Reading a nanobody interface on a DUF3081 domain

The surface the binder covers is an exposed strand, the loop that follows it, and a few residues on neighboring strands. It belongs to a DUF3081 domain-containing protein from Colwelliaceae, and it mixes aromatic rings with charged groups. The binder is a nanobody, numbered here sequentially along the chain. Structures and binding effects alike were computed; nothing in this talk was measured.

Target sequence: MSTINISHYLYVFNHLLDKGVNREGKRHCGELSVWHDMDGYTCYIGYKDLTMSLYFHNRFAYDYQDESTLKAFMLLIDNTFKKLSVR
Starting binder sequence: DVQLVESGGGLVQAGGSLRVSCAASGRTSSLHRSGWFRQAPGKEREFVAAINLGIGKAYYADSVKGRFTISRDSAKNTVYLQMNSLKPEDTAVYYCAAPTPDVTLSVRSTLAYDYWGQGTQVTVSS

Folding the sequences together gives this model.
């Protein structure tokens, strides 16, 4: 298992929280959505039926059924991060 | 650290309904998901349903979609599986399961779960 760069996920999360379209208590950009719990302790990134939970101390979990969904999500996050960090 | 206890199994006729429960105790604050699996005699344990405990998102095996509903009562640390329109092929021991920390495997994989209950028998007669 390759180590994920959690800072890239957090960067994308914060961008979408700031710039995403607010819909049903979530911020949306394309197929990505972001939100957090009432206390802000857990941050969430959604993609289709996948939810990524981001916890304190660089801990995280995925909830998903199909491996193809996870692979597509990871690629989309990576590509989004690269676009946002252009220069 | 976490104990899971299933209950509510029994004998029911095809087309009937049954609700099984999973009560969690111990270090439950570290759990983010609860799952149901089932095992018929001579078969491997198979995924039935799972629920994210934080946001309530549910997942179902195709064979039970539309018939089974997973839900939670966070005040009681209990997860329910409502089983409607039961078929003889639903006959199995139903197990409640909870994951290891930092889970990166699919909700369908038994390897994603460290904690298991003892199971409750569900028998559907024709």
């Amino acid at each position: 298992m390759s180590t994920i760069n959690i800072s890239h996920y957090l960067y994308v999360f914060n961008h979408l929280l700031d710039k995403g379209v607010n819909r049903e208590g979530k911020r949306h950009c394309g197929e990505l959505s972001v939100w957090h719990d009432m206390d802000g302790y857990t941050c969430y990134i959604g993609y289709k039926d996948l939810t990524m939970s981001l916890y304190f101390h660089n801990r995280f979990a995925y909830d998903y059924q199909d491996e193809s969904t996870l692979k597509a999500f990871m690629l989309l996050i990576d590509n989004t991060f690269k676009k946002l960090s252009v220069r | 650290d976490v104990q899971l206890v299933e209950s509510g199994g029994g004998l029911v006729q095809a087309g009937g309904s049954l609700r099984v429960s999973c009560a969690a105790s111990g270090r439950t604050s570290s759990l983010h998901r609860s799952g149901w699996f089932r095992q018929a005699p001579g078969k491997e344990r198979e995924f039935v349903a799972a629920i994210n405990l934080g946001i309530g998102k549910a997942y179902y095996a195709d064979s039970v979609k539309g018939r089974f509903t997973i839900s939670r009562d966070s005040a009681k640390n209990t997860v329910y599986l409502q089983m409607n329109s039961l078929k003889p092929e639903d006959t199995a021991v139903y197990y409640c399961a909870a994951p290891t920390p930092d889970v990166t495997l699919s909700v369908r994989s038994t390897l994603a779960y460290d904690y298991w209950g003892q199971g409750t028998q569900v028998t559907v007669s024709s």

In the starting model, the binder's CDR3 did much of the work. The backbones of V103 and V107 hydrogen-bonded with those of target Y62 and Y64, D102 formed a salt bridge with target R59, and R108 formed one with target D66. From CDR1, R33 paired with target D63. From CDR2, N52 and Y59 hydrogen-bonded around D63, while I55 sat against target Y44 and T51. Each variant below was built on the best design so far, the incumbent.

1. Swap in R33T and Y59F, and the binder ended up a far weaker binder by prediction, so the incumbent stayed. R33 in CDR1 had made a salt bridge with target D63, and the Y59 side chain in CDR2 had hydrogen-bonded to the backbone of D49 and D63. The variant could not be placed reliably, so its new contacts are unknown. A likely factor is that threonine has no charge to offer D63 and phenylalanine has no hydroxyl.

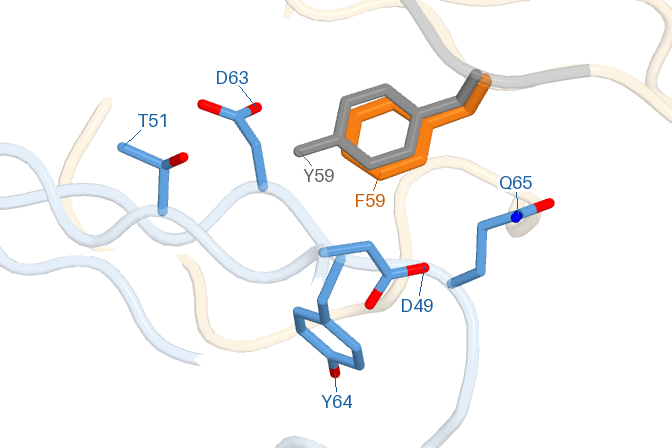
Close-up of Y59F, with the old side chain in gray, the new one in orange and target residues D49, T51, D63, Y64 and Q65 in blue. Throughout, dashed lines are the polar contacts of just the one model drawn; the text goes by what most predictions agree on, which may be fewer bonds.

2. Bearing the G54F and R108P substitutions, the binder was predicted to bind the target far less strongly, and the incumbent held. G54 in CDR2 had only grazed target Y44. R108 in CDR3 had bridged to D66 and hydrogen-bonded to the backbone of Q65. No dependable model of the new interface emerged. Proline, with no polar side chain, could probably replace neither interaction.

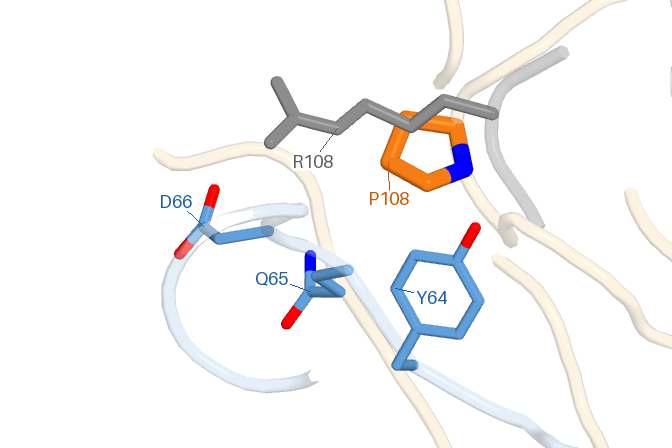
Close-up of R108P beside target residues Y64, Q65 and D66.

3. The effect of R33P and T104F on target engagement was predicted to be a large reduction relative to the incumbent, which was kept. R33 had paired with target D63. T104 in CDR3 had rested on F60 and Y62, and its backbone had hydrogen-bonded to Y64. The modelled pose was too uncertain to show what replaced these. Loss of the positive charge facing D63 may have contributed.

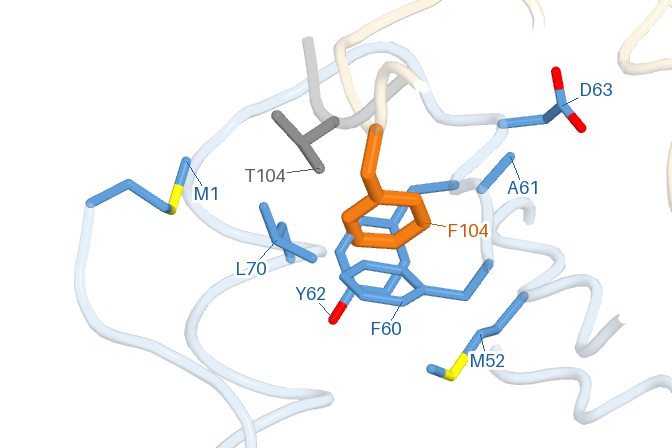
Close-up of T104F, laid onto the earlier design's pose, with target residues including F60, A61, Y62 and L70.

4. Predicted affinity for the target following V103I and T104S, with the incumbent as reference, decreased, and neither mutation was carried forward. V103 had shared a backbone-to-backbone hydrogen bond with target Y62; I103 only brushed that residue. S104 kept its backbone hydrogen bond to Y64 and its contact with Y62 but lost F60, plausibly because serine is a methyl group smaller than threonine.

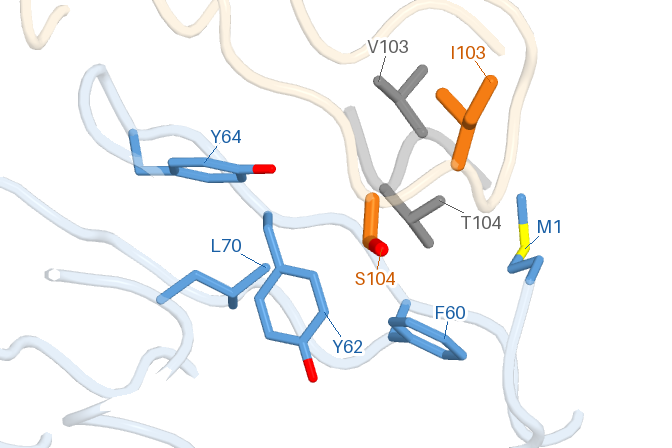
Close-up of V103I and T104S with target residues M1, F60, Y62, Y64 and L70.

5. Binding-wise, the R108Q and L111E variant was predicted to be improved, and it became the new incumbent with both mutations. Q108 gave up the salt bridge with target D66 but still packed against Q65, hydrogen-bonding to its backbone and now its side chain too. Position 111, late in CDR3, had no steady target contact before or after. Elsewhere, the backbone of P101 gained a hydrogen bond to Y55, and K57 lost its contact with D49. These changes do not clearly explain the gain, and the two mutations were not separated.

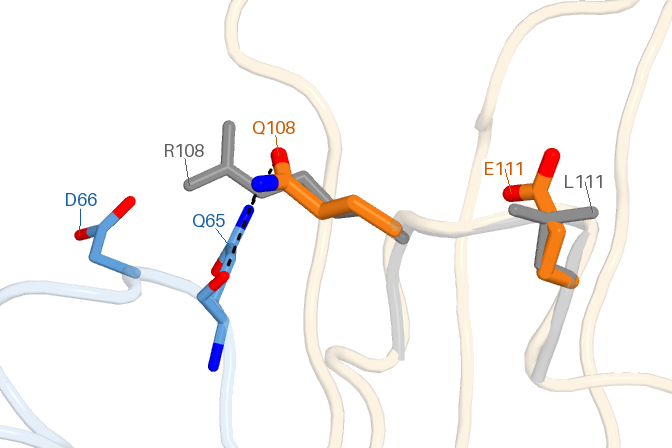
Close-up of R108Q and L111E with target residues Q65 and D66.

6. Swap in D102G and Q108R, and the binder ended up, by prediction, far weaker than the incumbent, which remained in place. D102 in CDR3 had packed against target R59 and formed a salt bridge with it, while Q108 had held Q65. The new arrangement could not be modelled with confidence. Glycine has no side chain with which to pair with R59, a probable part of the loss.

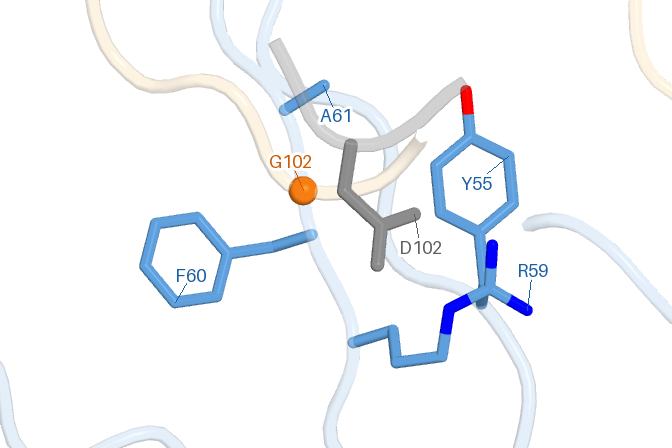
Close-up of D102G with target residues Y55, R59, F60 and A61.

7. Bearing the V103M and S106D substitutions, the binder was predicted to bind the target far less strongly, so the incumbent was retained. V103 had paired backbone to backbone with target Y62. S106 had touched Y64 and hydrogen-bonded through its side chain to the backbone of Q65. The prediction gave no trustworthy view of the replacements. Aspartate may have brought unwelcome negative charge near the target's acidic D66.

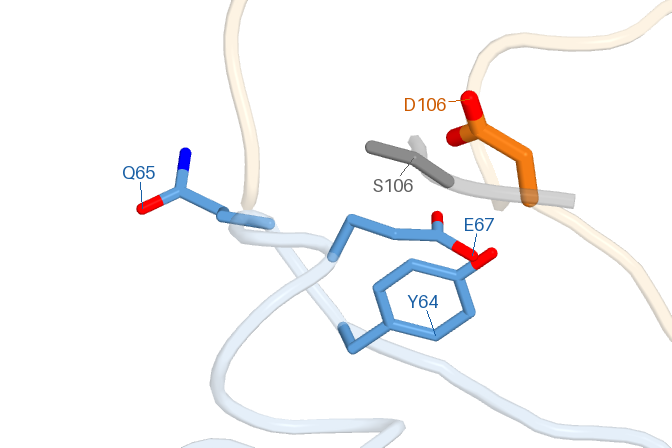
Close-up of S106D with target residues Y64, Q65 and E67.

8. The effect of T100F and Q108R on target engagement was a large predicted reduction relative to the incumbent, which stood. Position 100 in CDR3 had no steady target contact with either residue. R108 regained the salt bridge with D66 but lost the contacts Q108 had made with Q65. Backbone hydrogen bonds from Y60 to Q65 and from P101 to Y55 also disappeared, though V107 gained contact with D63. These shifts do not account for so large a drop.

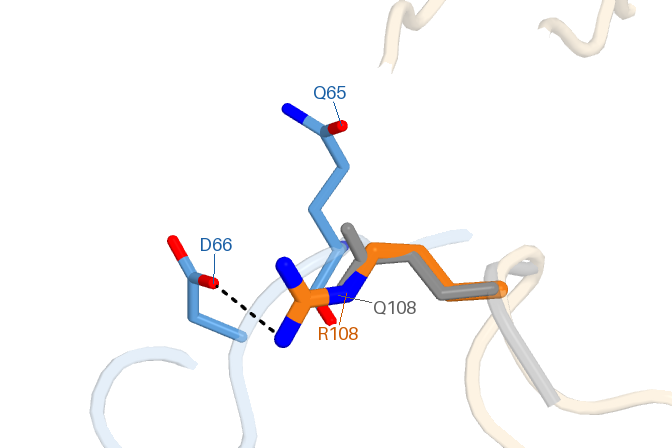
Close-up of Q108R with target residues Q65 and D66.

9. Predicted affinity for the target following R33H and L105M, with the incumbent as reference, decreased greatly, and the design did not advance. R33 had packed against target D63 and formed a salt bridge with it; L105 in CDR3 had made only slight contact with Y62 and Y64. The variant's pose was not reliable enough to read. Histidine is shorter than arginine and often uncharged, so it may have been a poorer partner for D63.

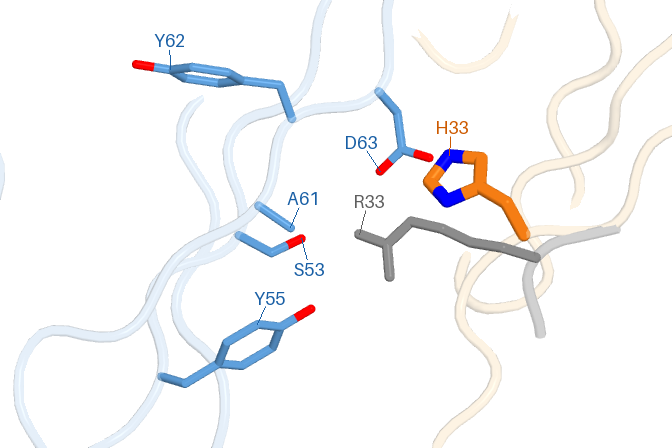
Close-up of R33H, laid onto the earlier design's pose, with target residues S53, Y55, A61, Y62 and D63.

10. Binding-wise, the N52G and T104I variant was predicted to be impaired, and the incumbent stayed. G52 lost the hydrogen bond that N52 in CDR2 had made to target D63. I104 kept F60 and Y62 and added S2, L70 and M74, but its backbone hydrogen bond to Y64 was gone. Glycine's missing side chain explains the loss at D63; more greasy contact at position 104 evidently did not make up the difference.

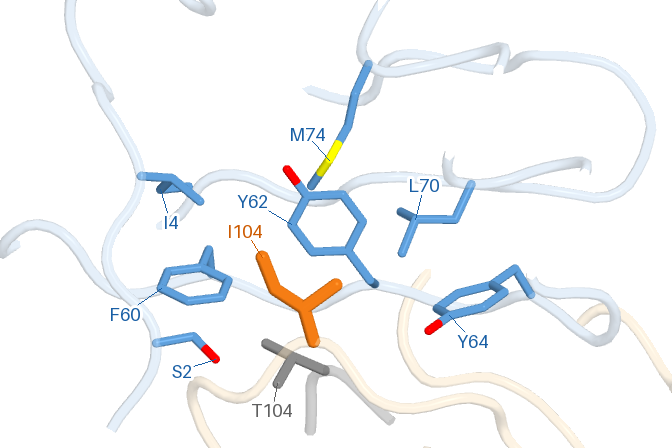
Close-up of T104I with target residues including S2, F60, Y62, L70 and M74.

11. Swap in S30D and Q108R, and the binder ended up a far weaker binder by prediction; the incumbent was unchanged. Position 30 in CDR1 had no steady target contact with either residue. R108 hydrogen-bonded to Q65 but, in this model, did not form a salt bridge with D66. I55 lost D63, Y59 lost its packing on Y64, and the backbone of Y60 lost its hydrogen bond to Q65. The contacts leave the size of the drop only partly explained.

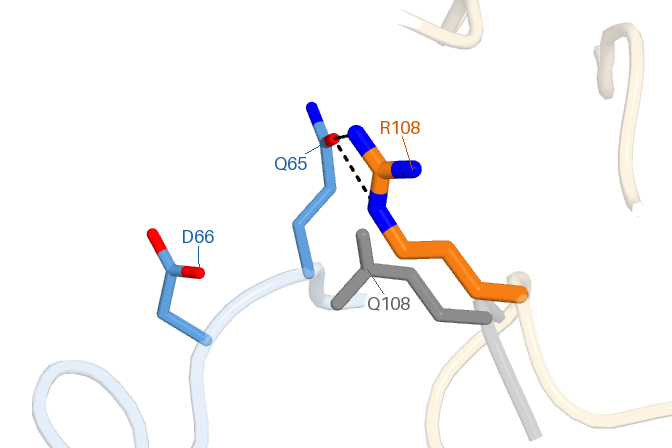
Close-up of Q108R, from the variant that also carries S30D, with target residues Q65 and D66.

12. Bearing the Y59L and D102Q substitutions, the binder was predicted to bind the target far less strongly, and neither was kept. Y59 had lain against D49, D63, Y64 and Q65, with hydrogen bonds to the backbone of the first two, and D102 had bridged to R59. No clear replacement interface was predicted. Leucine cannot hydrogen-bond through its side chain and neutral glutamine cannot form a salt bridge, which may explain part of the loss.

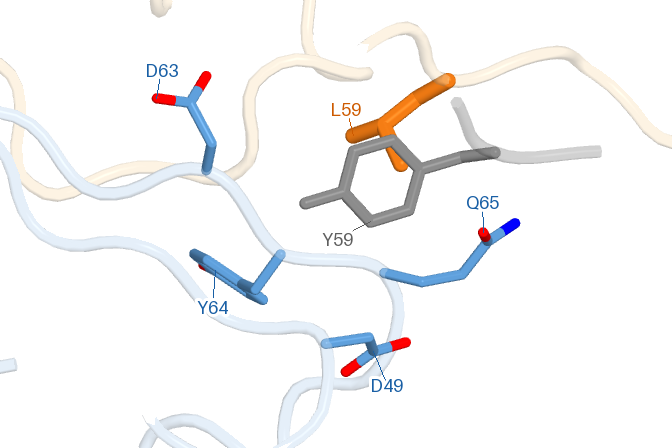
Close-up of Y59L with target residues D49, D63, Y64 and Q65.

13. The effect of R33L and S106Q on target engagement was predicted to be a large reduction relative to the incumbent, which was kept. L33 still packed against target D63, but without a salt bridge, as expected of an uncharged side chain. Q106 kept its side-chain hydrogen bond to the backbone of Q65 and its contact with Y64, yet lost its own backbone hydrogen bond to Y64.

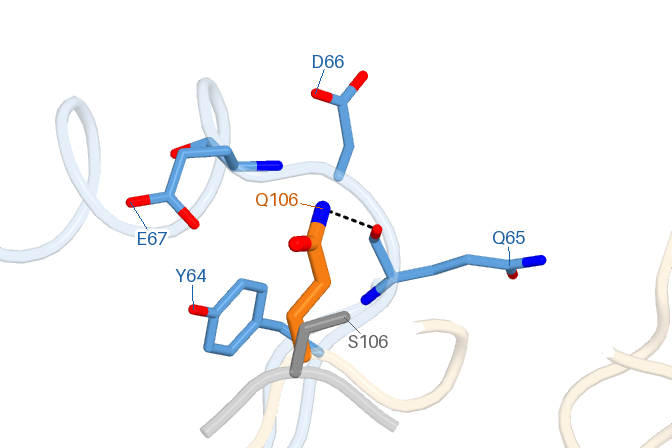
Close-up of S106Q with target residues Y64, Q65, D66 and E67.

14. Predicted affinity for the target following Y59N and P101H, with the incumbent as reference, decreased greatly, so the incumbent held. N59 touched only Q65, losing the hydrogen bonds and the broader contact of Y59. H101 in CDR3 packed against R59 and hydrogen-bonded to it, but D102 lost its salt bridge with that same arginine. Asparagine is small and has no ring, which plausibly left much of the Y59 contact area unfilled.

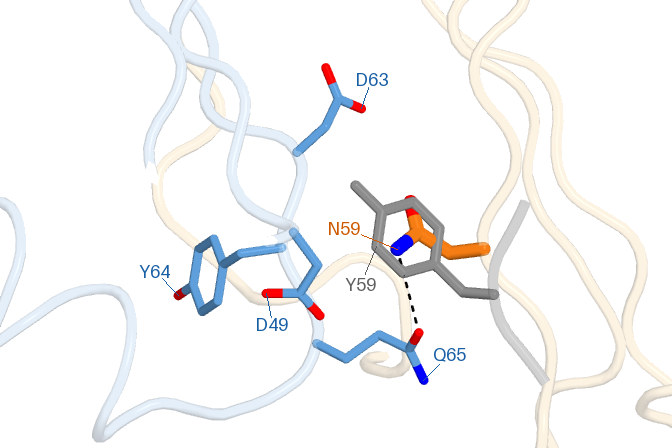
Close-up of Y59N with target residues D49, D63, Y64 and Q65.

15. Binding-wise, the R33L and T104L variant was predicted to be severely impaired, and it was set aside. R33 had held target D63 by charge, and T104 had sat against F60 and Y62 with a backbone hydrogen bond to Y64. The model was too unsure of the new pose to show their fate. Leucine's lack of charge at position 33 is one likely contributor.

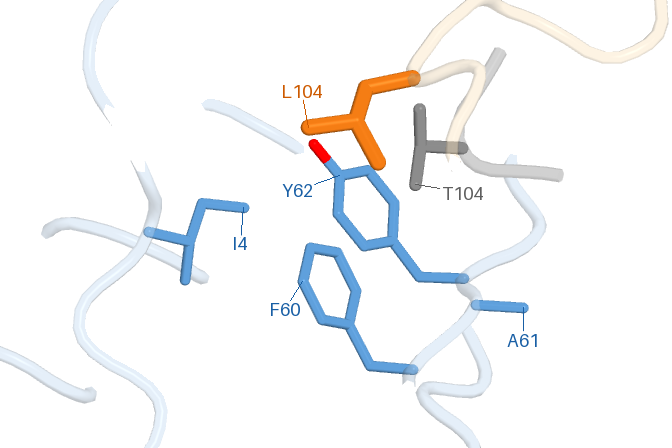
Close-up of T104L with target residues I4, F60, A61 and Y62.

16. Swap in G54T and S106A, and the binder ended up a weaker binder by prediction, leaving the incumbent in place. T54 only grazed target Y44. A106 kept its backbone hydrogen bond to Y64 and packed against Y64 and Q65, but it lost the side-chain hydrogen bond to the backbone of Q65, since alanine has no hydroxyl. H32 gained contacts with A61 and D63, which did not offset the predicted loss.

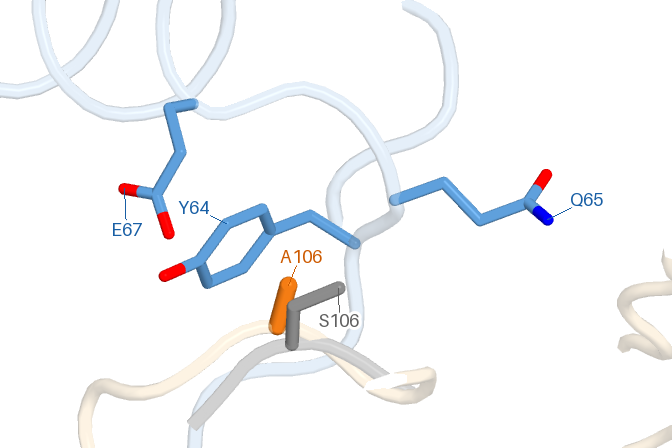
Close-up of S106A with target residues Y64, Q65 and E67.

17. Bearing the T104S and S106T substitutions, the binder was predicted to bind the target far less strongly, and the incumbent remained. S104 lost contact with F60, consistent with its smaller size. T106 kept the hydrogen bonds of S106 and even added to its contacts with Y64 and Q65. The local picture therefore does not explain so large a drop.

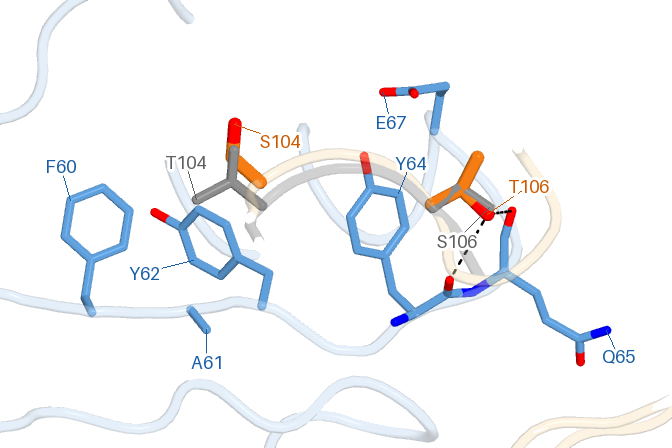
Close-up of T104S and S106T with target residues including F60, Y62, Y64 and Q65.

18. The effect of G54D and V107A on target engagement was a large predicted reduction relative to the incumbent, which stayed. D54 barely reached Y44. A107 in CDR3 preserved the backbone pairing with target Y64 but lost the packing of V107 on Y64 and Q65, as might be expected from a smaller side chain. P101 also lost its backbone hydrogen bond to Y55.

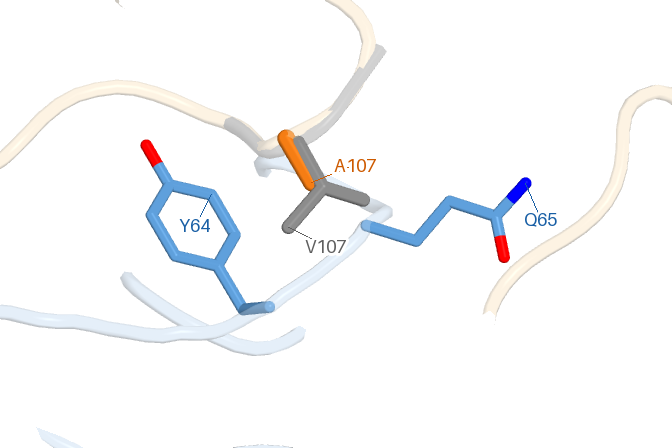
Close-up of V107A with target residues Y64 and Q65.

19. Predicted affinity for the target following P99V and Q108R, with the incumbent as reference, increased, and both mutations were carried forward. Position 99, early in CDR3, had no steady target contact before or after. R108 restored the salt bridge with D66 and still packed against Q65, giving up the hydrogen bonds of Q108. H32 gained hydrogen bonds to Y55 and D63 and packed against A61. Opposite charges suit the R108–D66 pair, but the same reversion had accompanied predicted losses in other company, so it cannot be given the credit.

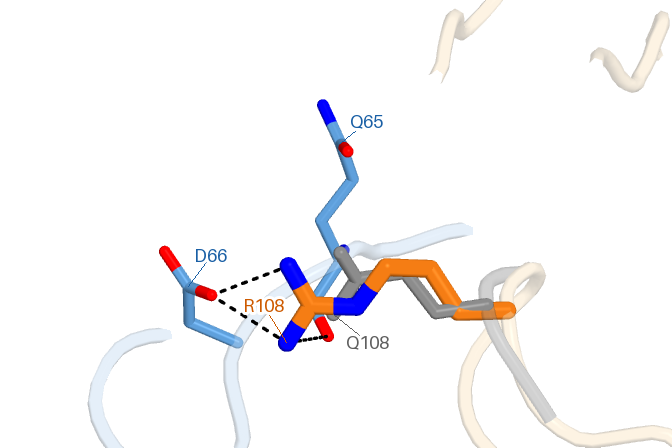
Close-up of Q108R, from the variant that also carries P99V, with target residues Q65 and D66.

That last variant was the overall best, predicted to bind far more strongly than the start. With R108 restored, it differed from the starting design only by P99V and L111E. Neither position touched the target steadily, so how the pair helped remains open.

Final binder sequence: DVQLVESGGGLVQAGGSLRVSCAASGRTSSLHRSGWFRQAPGKEREFVAAINLGIGKAYYADSVKGRFTISRDSAKNTVYLQMNSLKPEDTAVYYCAAVTPDVTLSVRSTEAYDYWGQGTQVTVSS

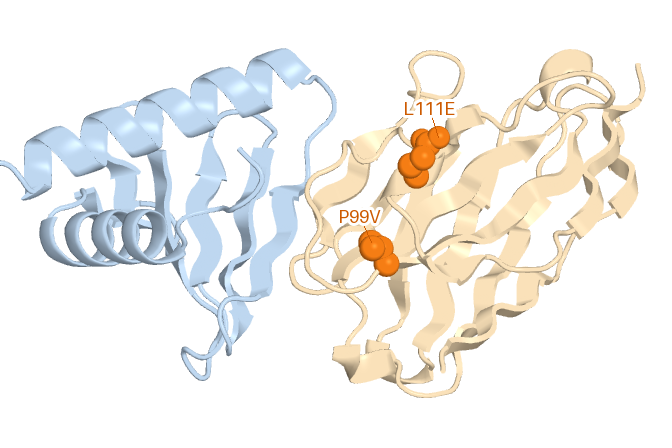
The whole final complex, with the target in pale blue, the binder in pale orange, and the side chains that differ from the start as orange spheres.

What does this target want from a binder? The predictions favor a positive charge at R33 to meet D63, and a negative one at D102 to meet R59. They favor a tyrosine at Y59, whose ring and hydroxyl both serve around D49 and D63. N52 adds a polar contact to D63, though only glycine was tried in its place.

Along CDR3, they favor the original V103, T104, S106 and V107, where backbone hydrogen bonds run beside modest side chains. At 104, smaller serine and bulkier isoleucine, leucine and phenylalanine all appeared in designs predicted to be weaker. At 106, so did aspartate, glutamine, alanine and threonine. Position 108 was more tolerant: arginine and glutamine each featured in an incumbent, while proline came with a large predicted loss. H32, I55 and K57 also made contacts in the final model, but were never varied.

The predictions advise against neutralizing R33 or D102, trimming Y59, or filling G54, where phenylalanine, threonine and aspartate all came with losses. Every variant carried two mutations, so these are leanings, not isolated effects. Positions away from the interface deserve attention too, since P99V and L111E set the best design apart.